# Fitting a small helical binder to a Bacteroidota protein

How can a binder cover a greasy patch of protein while satisfying the polar groups scattered through it? That was the problem posed by our target, a putative membrane protein from Bacteroidota. Its helical site mixed phenylalanine, methionine and small nonpolar residues with amides and charges.

The target sequence: MKKNILITLMIAGSLSIFACNNAAKTETDSVEAAEDSNENVNNDVKEDDSDFMIAAANGGMMEVEAGKIAQSNAAASNVKTFGSQMIADHNKAGEELKALAASKNVVLPETPGEDVQGHLNEMKGLKGIEFDKHYVDMMVSDHDKTVSMFEEAAKDAKDADVRTWAAKTLPTLKGHQAAAKAMKERM

The starting minibinder, 66 residues long: DDDEEYLAELIEKLMVPAWVFRFLVLSILNDGSLSGEKLAEEIAEATAEAIGKSIEAFEEYEEKMQ

Structure prediction before any mutation:
């Protein structure tokens, strides 16, 4: 009868592992999960403000990770330098945003959303001049969108601290935008 | 105070060309392949670009003051 005890323990262990994996698989996208969490929690901001903060967190993680990829995959020195500045500036903005979100009980995504993960995976597969061209095009496109989003938040966010943070961060993002466009023109 | 608000706005507008200038200089220096006259020429070009963008930012500021 000792064999039945061993089989029971193995089945119970497998079910515990299966249950953990199933719980993890109920979340398909970190951005969507954060949005859903904020709808279900009592936080101190309106949905449009928390959606802005989530989008900013997702974009900032993309800029940091893409900047890291540029350190190994870029050919041009100015592309590597730009990537280094993206790491520094978006890490700083990311820490400020985490503190702001915590003060408002807003849940942020801890990992990049599926769309950003797709972009990062594509960049990892590129090297040299092909990486440089793709990266600079992405930095122009991404910063055009991000500047517009921060301009809107700086004007129209309902929470005063969110408006202030967006306005404070905006000049840096406009600097990134201008530099990315200048790099593209020189390529 | 209104004067403080206008000064803060001018400073904000000038941060953009300042960021670009710092980036261009860092890029030139990190390249490491330039020296002598070629290095001086690239720094001068970055400086001229930063001056041009600073003039644009100041002109936008002055238009808003009207």
């Amino acid at each position: 009868m000792k064999k039945n005890i061993l089989i029971t323990l193995m089945i119970a262990g497998s079910l515990s592992i299966f249950a953990c994996n199933n719980a993890a698989k109920t979340e398909t996208d970190s951005v969507e999960a954060a949005e859903d969490s904020n709808e279900n929690v009592n936080n101190d901001v309106k949905e449009d403000d928390s959606d802005f903060m989530i989008a900013a967190a997702n974009g900032g993680m993309m800029e940091v990770e893409a900047g890291k990829i540029a350190q190994s995959n870029a050919a041009a020195s100015n592309v590597k330098t730009f990537g280094s500045q993206m790491i520094a500036d978006h890490n700083k903005a990311g820490e400020e945003l985490k503190a702001l979100a915590a003060s408002k009980n807003v849940v942020l995504p801890e990992t990049p959303g599926e769309d950003v993960q797709g972009h990062l995976n594509e960049m990892k597969g590129l090297k040299g001049i092909e990486f440089d061209k793709h990266y600079v095009d992405m930095m122009v496109s991404d910063h055009d969108k991000t500047v517009s989003m921060f301009e809107e938040a700086a004007k129209d966010a309902k929470d005063a601290d969110v408006r202030t943070w967006a306005a404070k961060t905006l000049p840096t993002l406009k600097g990134h935008q201008a530099a990315a466009k200048a790099m593209k023109e020189r390529m | 105070d209104d004067d403080e608000e206008y000064l803060a706005e001018l400073i904000e507008k000038l941060m953009v060309p300042a960021w670009v200038f710092r980036f261009l200089v860092l890029s030139i220096l990190n390249d490491g392949s330039l020296s002598g006259e070629k290095l001086a020429e690239e720094i001068a070009e970055a400086t001229a670009e930063a001056i041009g963008k600073s003039i644009e930012a100041f002109e936008e500021y002055e238009e808003k003051m009207q």

Every structure and binding effect here was computed, and none was measured.

At the start, the binder's first helix lay across the site, with W19 and F23 on the nonpolar patch. Each step edited the best design so far, which we will call the parent sequence.

## Step 1: E12M

What E12M did to predicted binding was weaken it. The binder's glutamate, on the first helix, had rested against target P171, and methionine reached target L170 and K174 as well. Broader contact did not help, perhaps because an acidic side chain suited the neighborhood of that lysine better. E12 stayed.

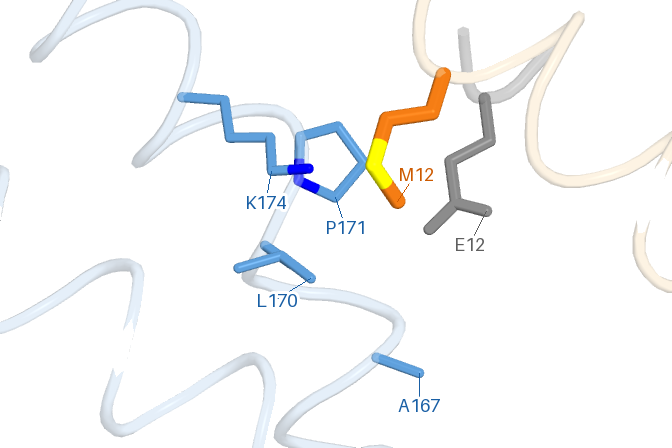
E12M, with the old side chain in gray, the new in orange, and target A167, L170, P171 and K174 in blue. Throughout, dashed lines are the polar contacts of just the one model drawn; the description keeps to bonds found in a majority of the models.

## Step 2: W19Y

With W19Y, affinity was expected to stay about where it was. Tryptophan had hydrogen-bonded to target D89, and tyrosine kept that bond while adding one to target H176. However, it gave up packing against target F82, Q85 and M86, and binder R22 lost its bond to Q85. Gains and losses may have canceled, and the edit was not kept.

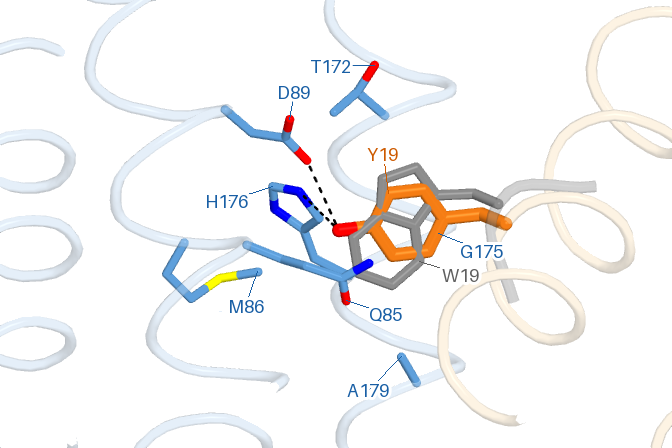
W19Y among target Q85, M86, D89, G175, H176 and A179.

## Step 3: L39K

With the parent sequence as the baseline, L39K raised predicted affinity. Neither residue, on the binder's second helix, made lasting contact with the target. Elsewhere, binder E12 gained a salt bridge to target K174, while links to target S77 and M183 and a salt bridge to target R186 were lost. The benefit was presumably indirect, and K39 was carried forward.

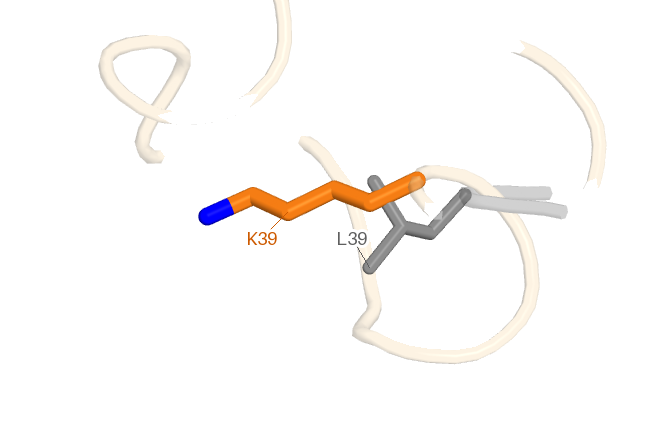
L39K, with no target residue near enough to draw.

## Step 4: D1S

The modeled complex suggested that D1S left binding much like that of the parent sequence. Neither aspartate nor serine engaged the target from the binder's amino terminus, so this charge seemed to matter little. D1 remained.

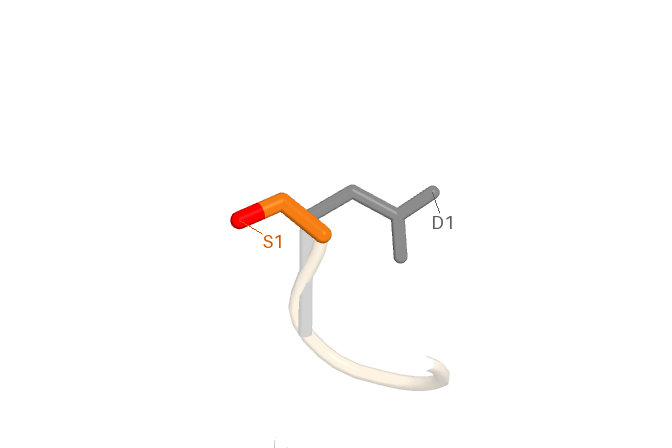
D1S, with no target residue within drawing range.

## Step 5: V20A, R22T and D31F

What V20A, R22T and D31F did to predicted binding was weaken it sharply. In the parent sequence, R22 hydrogen-bonded to target Q85, V20 grazed target G175, A178 and A179, and the loop residue D31 brushed target S77. Threonine was probably too short to replace arginine, but the variant could not be placed reliably, and no single edit could be blamed. All were dropped.

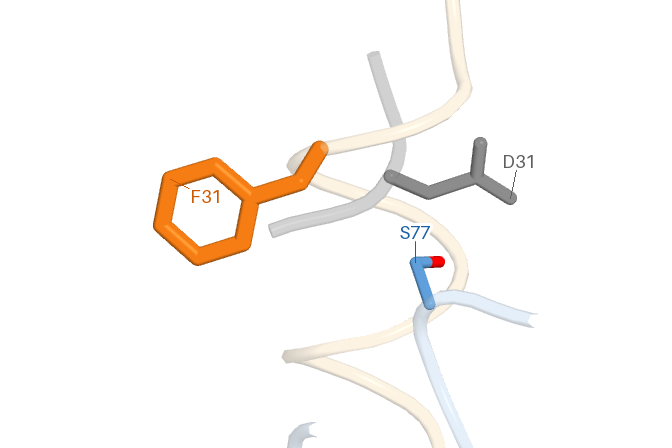
D31F near target S77, with the variant laid onto the parent's pose.

## Step 6: Y6N, W19Y and I28T

Given Y6N, W19Y and I28T, affinity was predicted to hold roughly steady. Tyrosine at binder position 19 again bonded to target D89 and H176 while covering less of the nonpolar patch. Positions 6 and 28, also on the first helix, had no regular target partner before or after. The parent sequence stood.

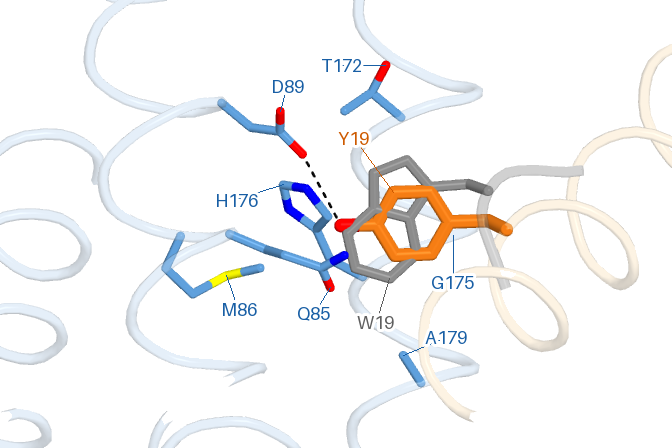
W19Y beside target Q85, M86, D89, T172 and H176.

## Step 7: L10F, P17I and W19Y

Against the parent sequence, L10F, P17I and W19Y raised computed affinity. Binder Y19 made its familiar bonds to target D89 and H176, while binder positions 10 and 17 stayed out of steady contact. Since tyrosine alone had been neutral earlier, the other edits plausibly contributed. Replacing proline, which cannot donate a backbone hydrogen bond, may have steadied the first helix, though that edit was never tested alone. All three were carried forward.

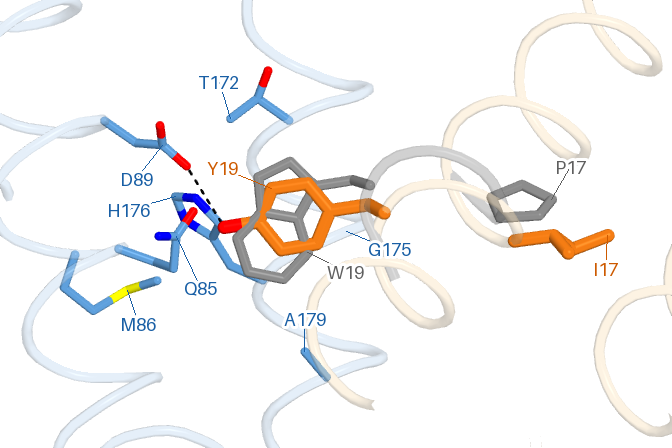
W19Y and P17I, with target Q85, M86, D89, G175 and H176.

## Step 8: E12M, V20A and L24K

Modeling suggested that E12M, V20A and L24K greatly loosened binding. Binder E12 had paired with target K174, V20 had rested on target A178 and A179, and L24 had leaned against target R186. The edits removed an acid, shrank a nonpolar side chain and introduced a lysine where that arginine might repel it. With no dependable arrangement for the variant, these explanations remained guesses. None of the edits survived.

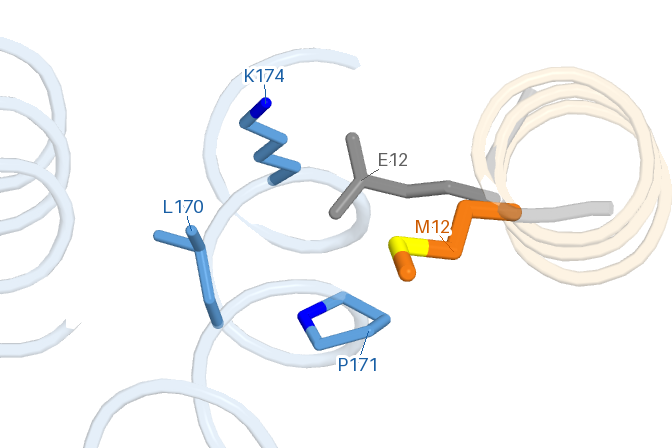
E12M with target L170, P171 and K174, the variant superimposed on the parent's pose.

## Step 9: Y19W, K38R and F58L

What Y19W, K38R and F58L did to modeled binding was strengthen it. The restored tryptophan traded the hydrogen bond with target H176 for packing against target Q85 and M86, and still bonded to target D89. Binder positions 38 and 58, on the second helix, made no persistent target contact in either form. Credit belonged to the trio, which entered the parent sequence.

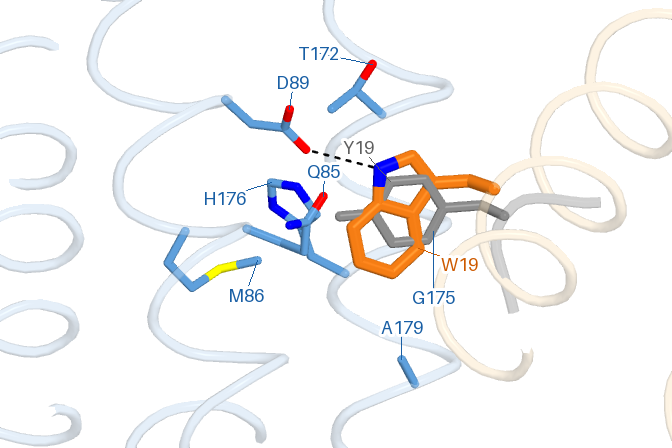
Y19W among target Q85, M86, D89, G175 and H176.

## Step 10: S27Q

In the event of S27Q, affinity was expected to stay put, or nearly so. Late in the binder's first helix, serine and glutamine both lay against target N78. The longer polar side chain found no new partner, and S27 was retained.

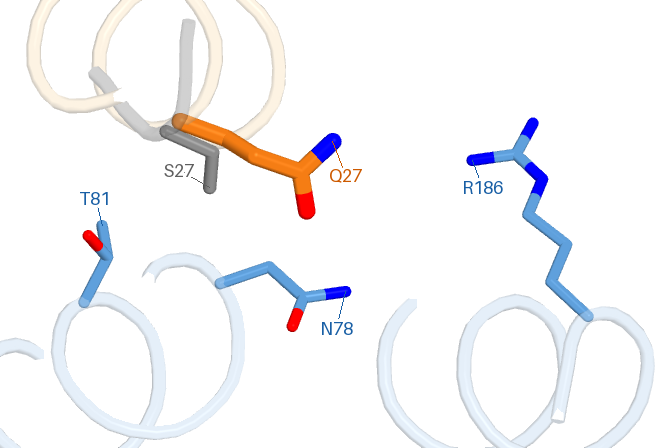
S27Q with target N78, T81 and R186.

## Step 11: E12R, R22W and F23M

Relative to the parent sequence, E12R, R22W and F23M lowered predicted affinity steeply. The edits reversed the charge facing target K174, replaced the hydrogen-bond partner of target Q85, and removed the ring that had covered target T81, F82 and A179. Any of these could have hurt, and no trustworthy complex emerged to distinguish them. The set was discarded.

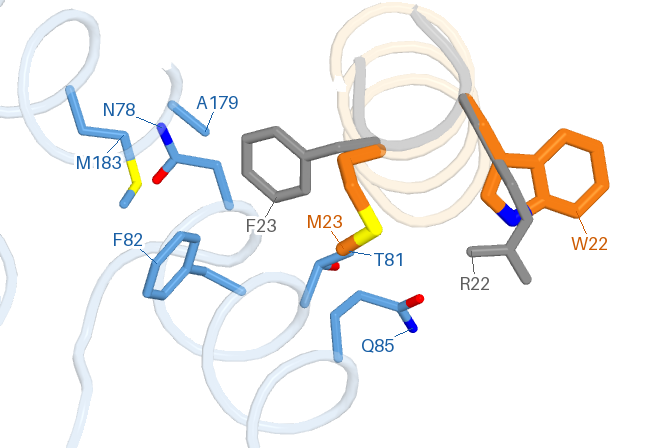
F23M and R22W near target T81, F82, Q85 and A179, overlaid on the parent's pose.

## Step 12: E12L, F23I and N30E

The models suggested that E12L, F23I and N30E made binding far looser. Leucine could not pair with target K174, branched isoleucine might cover target F82 less well than a flat ring, and glutamate lacked the amide of binder N30, which had bonded to target T81. The variant's placement was too uncertain to check these ideas, and the parent sequence stood.

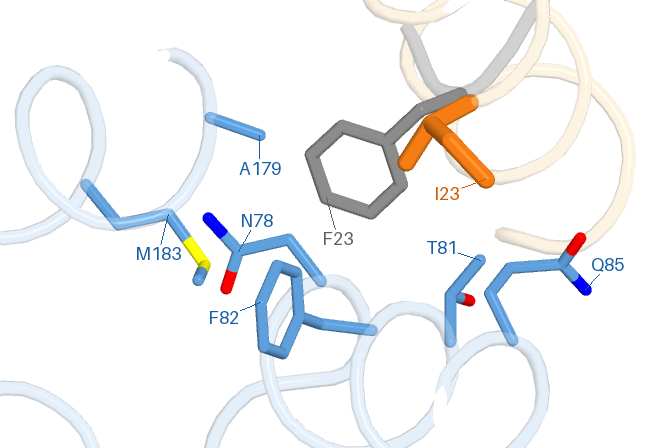
F23I near target T81, F82, A179 and M183, with the variant set onto the parent's pose.

## Step 13: V16P, W19T and L26T

What V16P, W19T and L26T did to computed binding was weaken it severely. Binder V16 had packed against target P171 and K174, whereas proline only skimmed the surface and may have distorted the helix. Binder T19 kept only target G175, losing tryptophan's broad coverage and its bond to target D89. Binder T26 settled more firmly against target T81, but R22 lost its bond to target Q85. The edits were rejected.

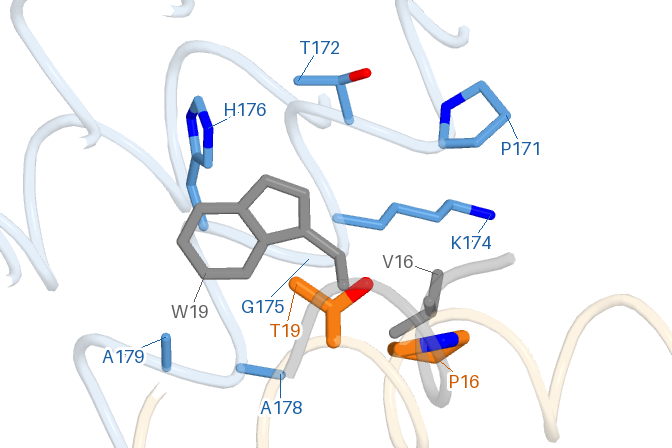
W19T and V16P with target P171, K174, G175, H176 and A178.

## Step 14: E12D

With E12D, affinity was predicted to remain about level. Aspartate still touched target P171 but lost the packing and salt bridge with target K174. That bridge therefore seemed dispensable, at least while the negative charge remained. E12 was kept.

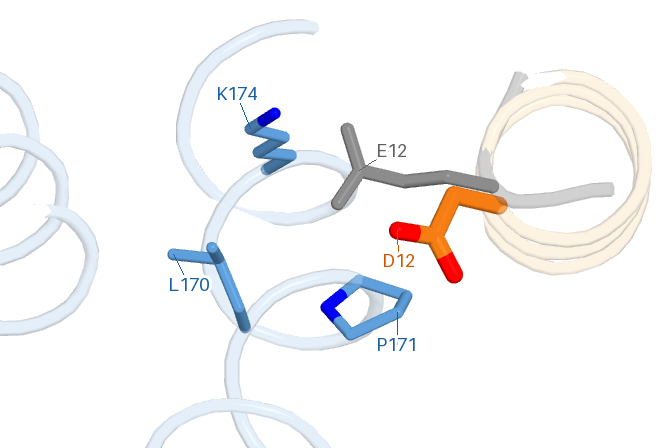
E12D beside target L170, P171 and K174.

## Step 15: E12A, S27L and D31T

With the parent sequence as the baseline, E12A, S27L and D31T greatly lowered predicted affinity. The edits removed acids near target K174 and S77 and put a greasy side chain where serine had met target N78. A poorer polar match was plausible, but the variant had no convincing bound position to show it. These edits were dropped.

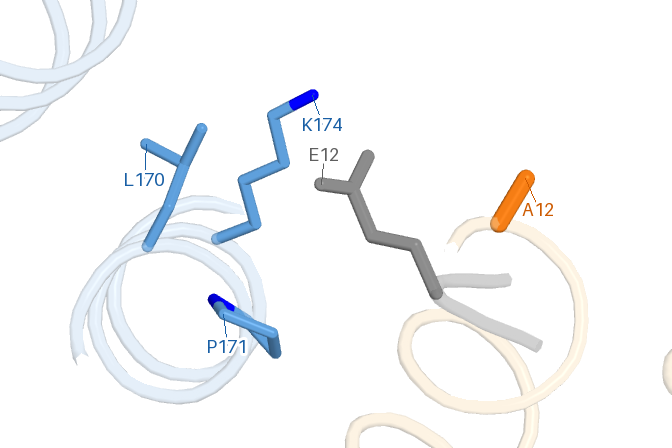
E12A with target L170, P171 and K174, the variant placed in the parent's pose.

## What this target wanted

The best design came from step 9 and was predicted to bind far better than the start.

Its sequence: DDDEEYLAEFIEKLMVIAWVFRFLVLSILNDGSLSGERKAEEIAEATAEAIGKSIEALEEYEEKMQ

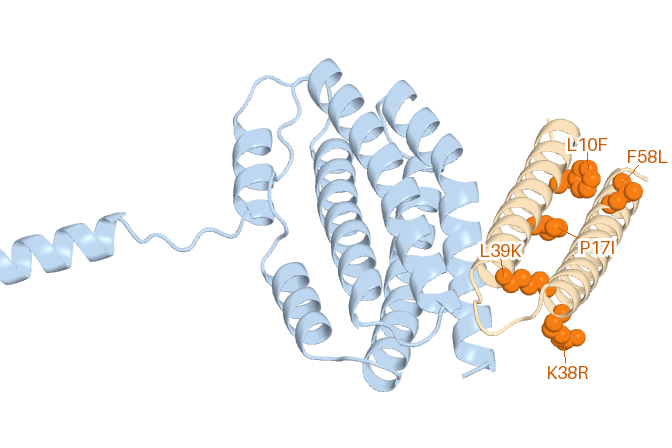
The final complex, with the target pale blue, the binder pale orange, and side chains that differ from the start as orange spheres.

It carried L10F, P17I, K38R, L39K and F58L. None of these steadily touched the target, so contacts alone did not explain the gain; better support for the binding helix was one possibility.

The predictions favored keeping that helix's contact face. Binder position 19 called for an aromatic ring able to hydrogen-bond to target D89, either tryptophan or tyrosine, and position 12 did best with an acid near target K174. Nonpolar M15 and V16 on the binder covered target P171, and F23 covered target F82 and A179. Binder R22 and N30 supplied hydrogen bonds to target Q85 and T81, while position 27 accepted serine or glutamine.

The predictions argued against removing the acid at binder position 12. On the weaker evidence of combined edits, they also disfavored shrinking W19 or V20, replacing R22 or F23, and putting proline into the contact face.